# A two-helix minibinder against an archaeal ArsR repressor

Target, the archaeal DNA-binding transcriptional repressor ArsR: MNKISNKKNSKKKVPNNIHSPHKCLEVLGNEVRISIIQLLMKEELTVLEICKKLNKEQSLISHSLKQLRECSFVDYKKQGKQNVYYLKSKIFHDKNKTLIEMFIEHSNKYCKNKK

Starting binder, 63 residues: SIKMQIKILKKMHAKKFRELARLVKAYMDNGHDPDIFKKAEGVGDQAQYLFRRIMELDDILDQ

Structure prediction before any mutation:
């Protein structure tokens, strides 16, 4: 238990997914947030790099990244003083699965109290 | 233009995700009804197609 909890499995599904599954799909129902996903499919980027590529204000991009992160679609890692964002979810990568199959796997992995 | 096509496709794609969200909620609220799941699969396929099309057009612009 503890090892699993403390290392992986607890931590692990730990994600800060505070929304029900359908709410996370609503988060993807936005042009800016989809554009962020498409950029991150190609490379890992900081907030400022995303702002420049989309020609959008930092407040909008930061808010959008927060929404995406709350549903475990993206996360970041520190490189020096900057947070570099990347796709956490595989919902966008597996061409051998339908979108709904990938989303069910995403939800099972990151949504602990789903019904 | 390719840029305009991408803009239109992104709007359509966003609408498909909102429709999919409604179907997933209905599926969960109705005992995982397989008929609702089948509809969700169809909408998901449409969203996936739109996503791939947008990425293809974006790659053309990068050339």
């Amino acid at each position: 238990m503890n090892k699993i909890s403390n290392k992986k499995n607890s931590k692990k599904k730990v994600p800060n997914n505070i929304h029900s599954p359908h709410k996370c799909l609503e988060v993807l129902g936005n042009e800016v947030r989809i554009s962020i996903i498409q950029l991150l499919m190609k490379e890992e980027l900081t907030v400022l790099e995303i702002c420049k590529k989309l020609n959008k204000e930092q407040s909008l991009i930061s808010h959008s990244l927060k929404q995406l992160r709350e549903c475990s679609f993206v996360d970041y890692k520190k490189q020096g003083k900057q947070n570099v964002y990347y796709l956490k979810s595989k919902i966008f990568h597996d061409k051998n699965k339908t979108l709904i199959e990938m989303f069910i796997e995403h939800s099972n992995k990151y949504c602990k109290n789903k019904k | 233009s390719i840029k305009m096509q991408i803009k239109i496709l992104k709007k359509m794609h966003a609408k498909k995700f909102r429709e999919l969200a409604r179907l997933v909620k209905a599926y969960m609220d109705n005992g995982h009804d397989p008929d609702i799941f089948k509809k969700a699969e169809g909408v998901g396929d449409q969203a996936q197609y739109l996503f791939r099309r947008i990425m293809e057009l974006d790659d053309i612009l990068d050339q």

The site was largely helical. Binder helix 1 ran along the target from His22 to Ser35, crossing a short loop at Gly29 and Asn30. Helix 2 covered the target's hydrophobic Leu99, Ile100 and Ile104 and reached Gln38, Met41 and Lys42.

Every statement here about binding rests on a prediction, and both the structures and the outcomes were computed, not measured. Each round edited the parent, meaning the best design up to that point.

## The Leu99–Ile100 patch and the Glu31 edge

Round 1, A40I/Q48M, ranked far lower than the starting design. Binder Ile40 rested against target Ile100, which alanine had only grazed. Met48 touched target Leu99 and Met102 but lost the glutamine's hydrogen bonds to the backbone of Lys97 and Leu99. A thioether is a poor substitute for an amide beside exposed backbone, so that loss was the likelier cause.

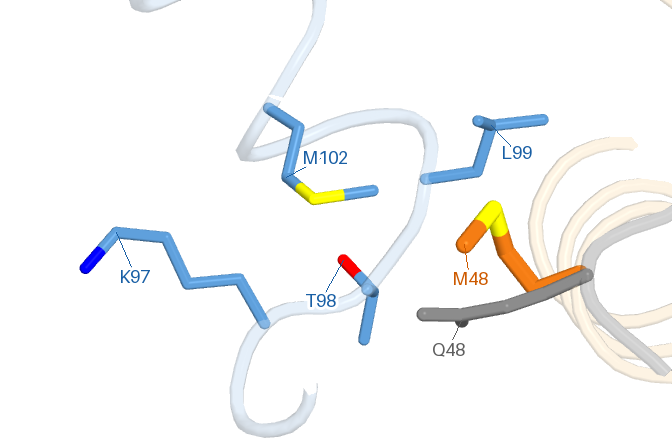
Q48M beside target Lys97, Thr98, Leu99 and Met102, with the old side chain gray, the new one orange and target residues blue. Only one of the repeated predictions is pictured each time, with dashes for its possible hydrogen bonds; the text follows the consensus of the predictions, so the two can differ.

In round 2, A14K/M28E/A40I, the modelled interface improved. Binder Lys14 kept the alanine's contacts with target Gly29 and Asn30 and added a salt bridge to Glu31. Glu28 only brushed target Pro21, while Ile40 again met Ile100. No single edit could be credited, but the isoleucine was evidently compatible with a better design. All three were carried forward.

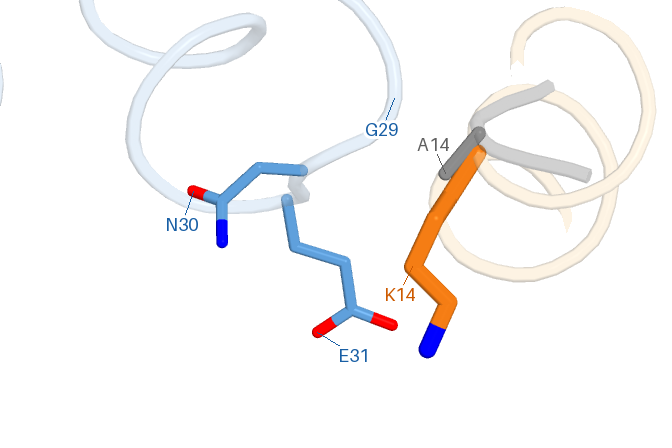
A14K with target Gly29, Asn30 and Glu31.

Round 3, K10L/L20V, ranked lower and was dropped. Binder position 10 traded a hydrogen bond to target Ser35 for contact with Glu31, and the Lys14 salt bridge disappeared. The shorter Val20 still touched target Leu25 but no longer reached Ile100, which may have left that hydrophobic surface poorly covered.

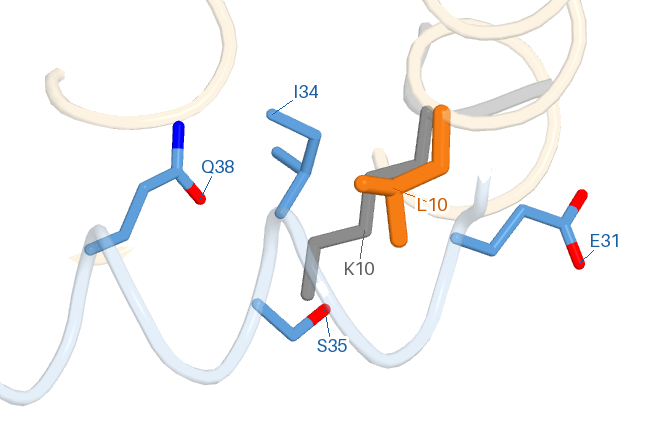
K10L with target Glu31, Ile34, Ser35 and Gln38.

## The surface around Leu25

F17D, in round 4, was predicted to be severely damaging, and the binder could no longer be placed reliably. Its Phe17 had lain among target Leu25, Leu28, Phe92 and Leu99. Aspartate presumably failed because it removed a large ring and offered a charge to a surface with no partner for it.

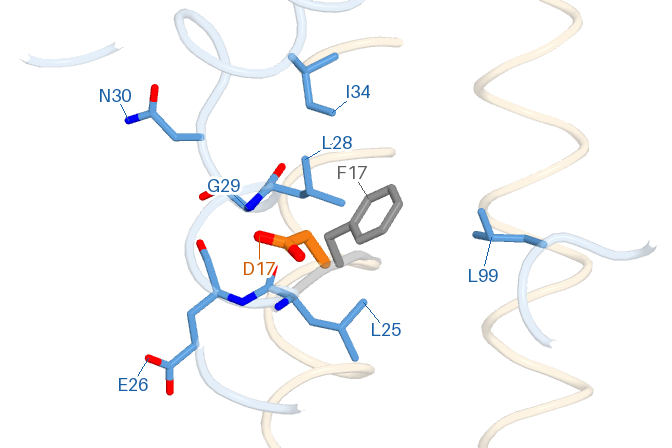
F17D laid onto the parent's pose, with target Leu25, Leu28, Ile34 and Leu99 among the residues drawn.

Round 5 tried L20K/D45E, which ranked far lower and also left the binding pose uncertain. Binder Leu20 had spanned target Leu25 and Ile100, whereas Asp45 had hardly met Thr98. Placing lysine's charge between hydrophobic residues seemed more disruptive than lengthening a peripheral acid. The parent stayed.

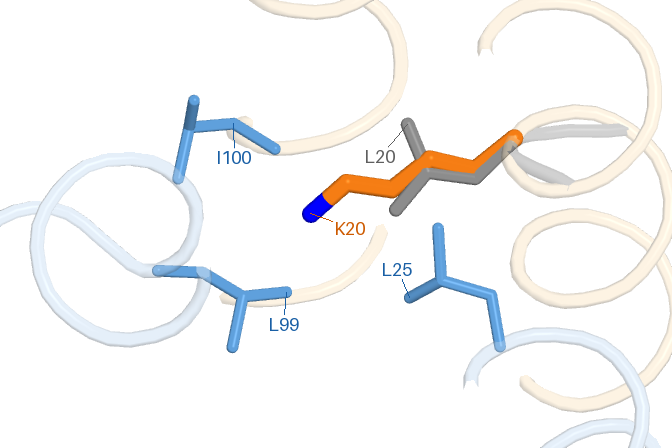
L20K laid onto the parent's pose, with target Leu25, Leu99 and Ile100.

With V24Y in round 6, the design became more likely to bind, by the model. Binder Tyr24 retained the valine's contacts with target Pro21, His22 and Leu25 and extended to Phe103, while binder Phe37 gained contact with Ile104. The larger ring probably covered hydrophobic surface beyond valine's reach. This variant became the parent.

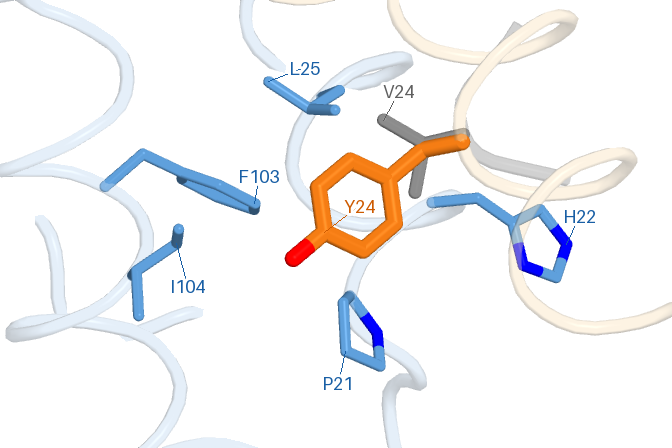
V24Y with target Pro21, His22, Leu25, Phe103 and Ile104.

## The Gly29 loop and the face of helix 2

Round 7, K14Y, left the ranking about level, and lysine was kept. Binder Tyr14 lay against the same target residues, Gly29, Asn30 and Glu31, without the salt bridge. This suggested that covering the loop could serve as well as pairing charges there.

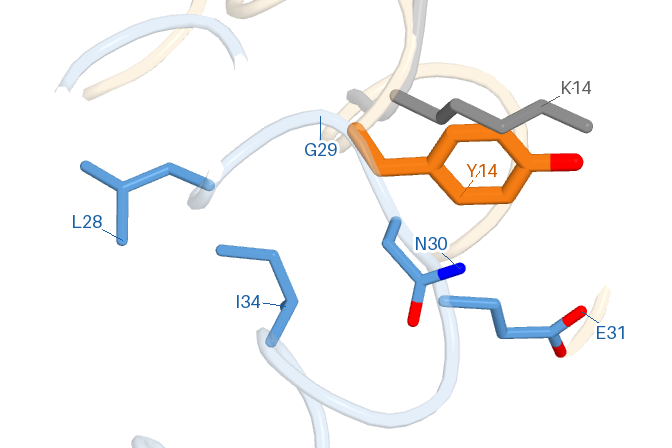
K14Y with target Leu28, Gly29, Asn30, Glu31 and Ile34.

The modelled interface deteriorated sharply with G44P/D45N/A47V in round 8. Binder Pro44 pressed against target Leu99 and Ile100, and Val47 against Leu99, where the smaller originals had made only glancing contact. Asn45 stayed at the fringe of target Thr98. Meanwhile binder Leu20 lost target Ile100, Tyr24 lost Phe103, and Lys14 lost its salt bridge. Proline may have strained helix 2, or the added bulk may have shifted the binder. None of the edits was kept.

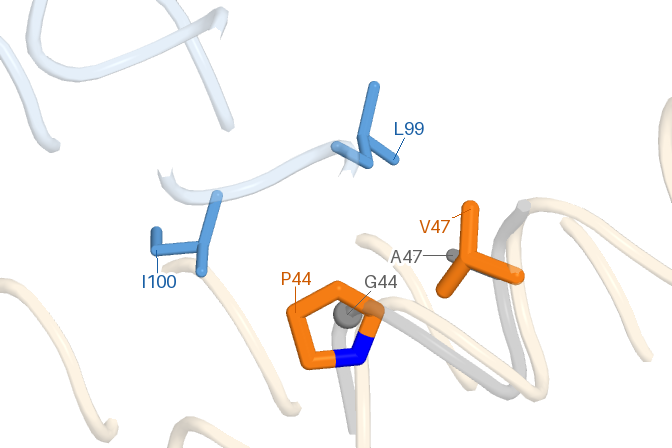
G44P and A47V with target Leu99 and Ile100.

Round 9, K14R/H32Q, was predicted to be tolerated but did not replace the parent. Binder Arg14 preserved the salt bridge to target Glu31 while losing contact with Asn30. In the binder's loop, Gln32 gave up the histidine's hydrogen bond to the backbone of target Lys115, which therefore appeared dispensable.

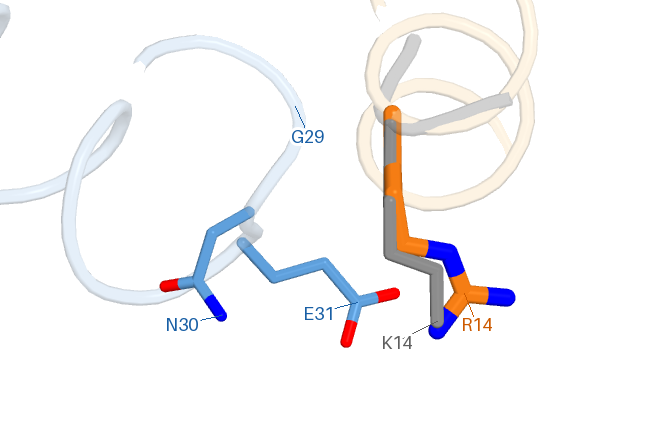
K14R with target Gly29, Asn30 and Glu31.

## The helix from Glu31 to Lys42

K10R/D59S made no clear difference to the ranking in round 10, so the parent remained. Binder Arg10 hydrogen-bonded to target Gln38 instead of Ser35, and the Lys14 salt bridge was lost. Ser59 gave up a salt bridge to target Lys42, but binder Asp58 formed one, suggesting that neighboring acids could stand in for each other.

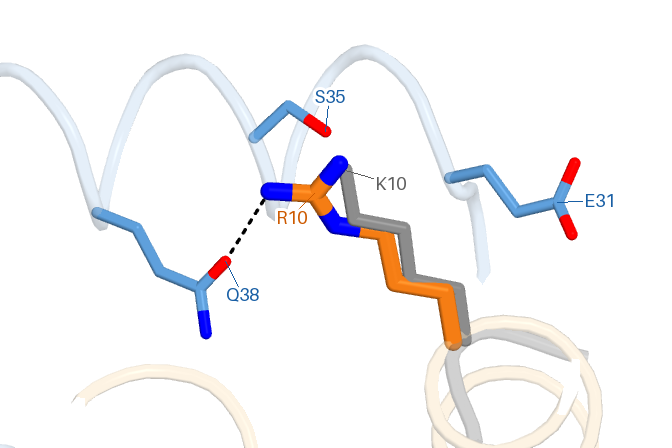
K10R with target Glu31, Ser35 and Gln38.

Round 11, R18T/F51L, ranked lower and was discarded. Binder Thr18 lost the arginine's hydrogen bond to the backbone of target Gly29. Leu51 kept target Gln38 and Phe92 but fell short of Ile34, Ile37 and Met41, which the phenyl ring had covered. The Lys14 salt bridge also went. Either shortened side chain could have explained the decline.

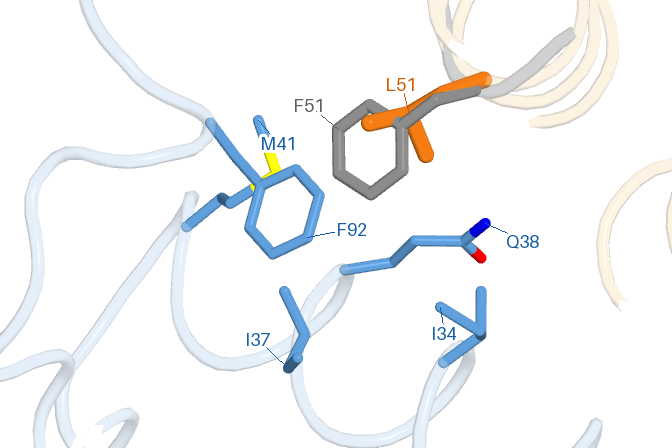
F51L with target Ile34, Ile37, Gln38, Met41 and Phe92.

In round 12, K10I/H13L was predicted to be advantageous. Binder Ile10 gave up the hydrogen bond to target Ser35 and settled against Glu31 and Ile34, while Leu13 took over the histidine's contact with Ile34. Binder Phe17 also reached that residue, and Lys11 formed a salt bridge with target Glu31. A more hydrophobic enclosure for Ile34 was a plausible explanation. Since this pair also lost the Ser35 bond, that loss looked a weaker explanation for round 3. Both edits entered the parent.

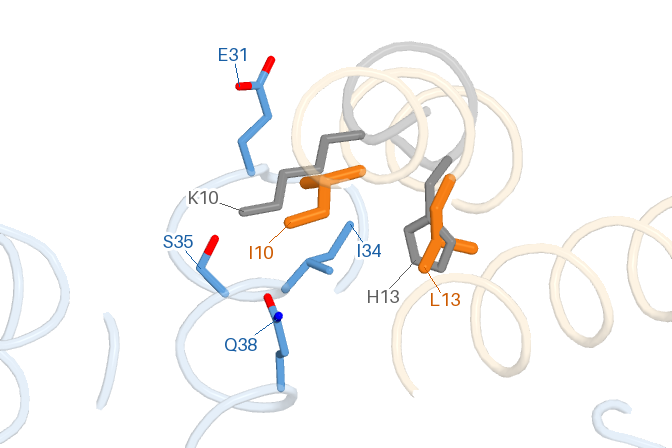
K10I/H13L with target Glu31, Ile34, Ser35 and Gln38.

## From His22 to Phe103 and Ile104

Round 13, L20A/Y24V/D58S, was less likely to bind, by the model, and was set aside. Binder Ala20 lost target Ile100, Val24 lost Phe103, and Phe37 lost Ile104. Ser58 hydrogen-bonded to target Gln38 and Lys42 but could not form a salt bridge. The result agreed with rounds 3 and 6 in pointing to a need for bulk at binder positions 20 and 24.

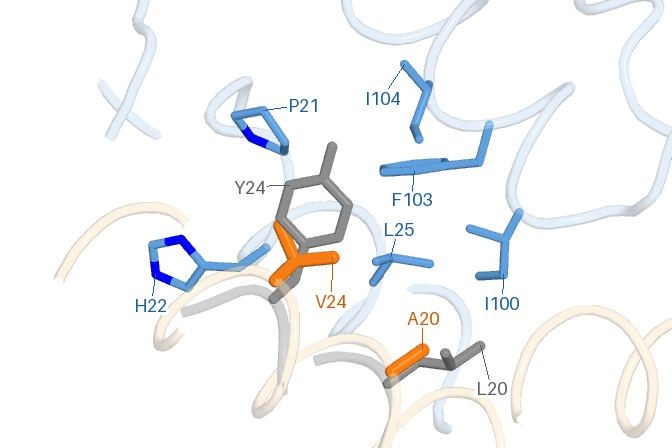
Y24V and L20A with target Pro21, His22, Leu25, Ile100, Phe103 and Ile104.

F17Y/R18I/F37Q also ranked below the parent in round 14 and was not kept. Binder Tyr17 added contacts with target Leu25 and Phe103. However, Ile18 could not hydrogen-bond to the target's Gly29 backbone, Gln37 left Ile100 and Ile104, and Gln48 lost its bond to Lys97. These losses may have outweighed the wider contact, although the tyrosine's hydroxyl could itself have been unwelcome.

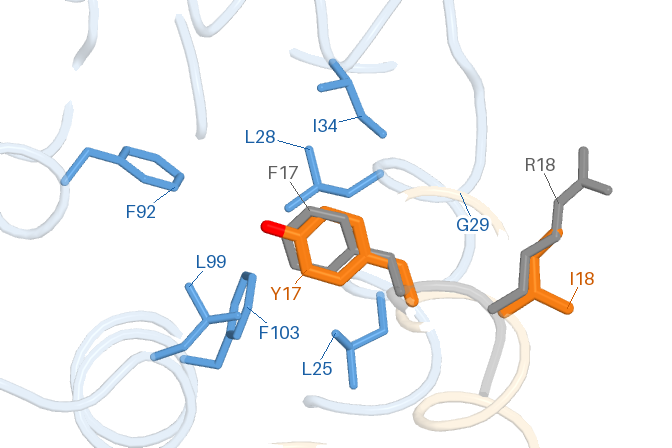
F17Y and R18I with target Leu25, Leu28, Gly29, Ile34, Phe92, Leu99 and Phe103.

Round 15, L20M/K25E/E41A, was predicted to be neutral, leaving the parent in place. Binder Met20 kept target Leu25 and exchanged Ile100 for Leu99, while Ala41 touched Ile100 and Tyr24 reached Ile104. Position 20 thus seemed to need a long hydrophobic chain more than one particular contact. Binder Glu25 stayed against target His22 despite the charge reversal.

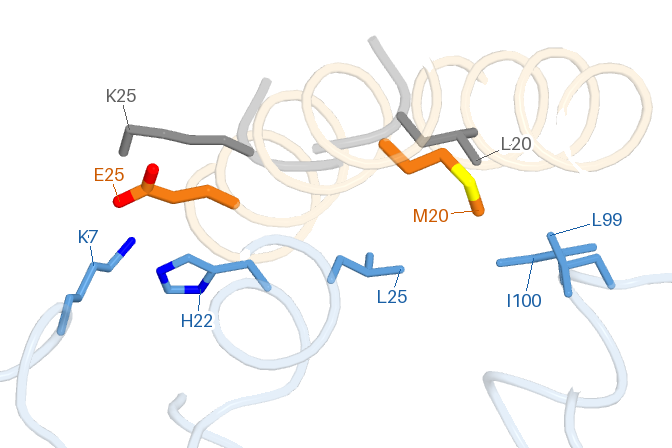
L20M and K25E with target Lys7, His22, Leu25, Leu99 and Ile100.

For K25N, in round 16, the ranking again held steady, and the edit was not adopted. Binder Asn25 touched target His22 as lysine and glutamate had, suggesting little preference for charge at that position.

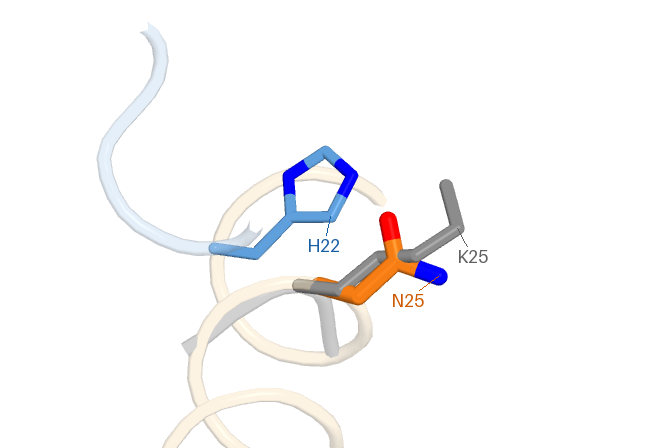
K25N with target His22.

## What the target wanted

The best design came from round 12 and carried K10I/H13L/A14K/V24Y/M28E/A40I. It ranked far higher than the start, with a confidently predicted interface.

Its sequence: SIKMQIKILIKMLKKKFRELARLYKAYEDNGHDPDIFKKIEGVGDQAQYLFRRIMELDDILDQ

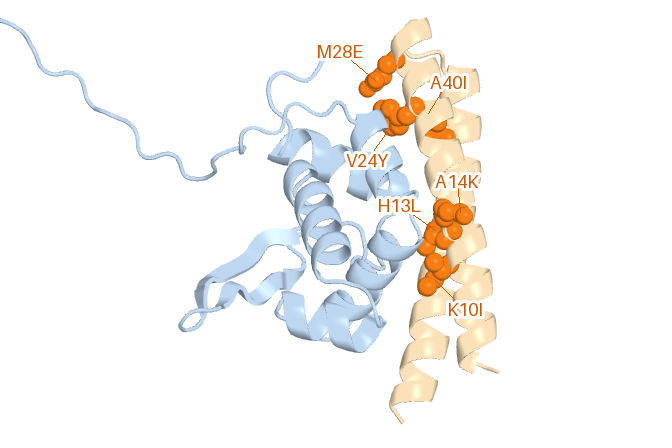
The whole final complex, with the target pale blue, the binder pale orange and side chains differing from the start as orange spheres.

The predictions favored a continuous hydrophobic face on the binder. The clearest evidence supported Phe17 against target Leu28, Ile34 and Leu99, and Tyr24 reaching Phe103. Evidence from combined edits supported leucine or methionine at binder position 20 over target Leu25, Ile10 and Leu13 around Ile34, Phe37 and Ile40 over Ile100, and Phe51 against Ile37, Met41 and Phe92.

Among polar contacts, the predictions favored keeping binder Gln48 and Arg18, which bonded to target backbone at Lys97 and Leu99 and at Gly29, though neither was edited alone. Individual charges seemed less important: binder position 14 accepted lysine, arginine or tyrosine, position 25 accepted lysine, glutamate or asparagine, and Asp59 could go while neighboring acids still faced target Lys42.

The changes to avoid, by the model, were charge at binder positions 17 or 20, smaller side chains at 20, 24 or 51, a polar replacement for Phe37, and proline with added bulk where helix 2 passed close to target Leu99 and Ile100.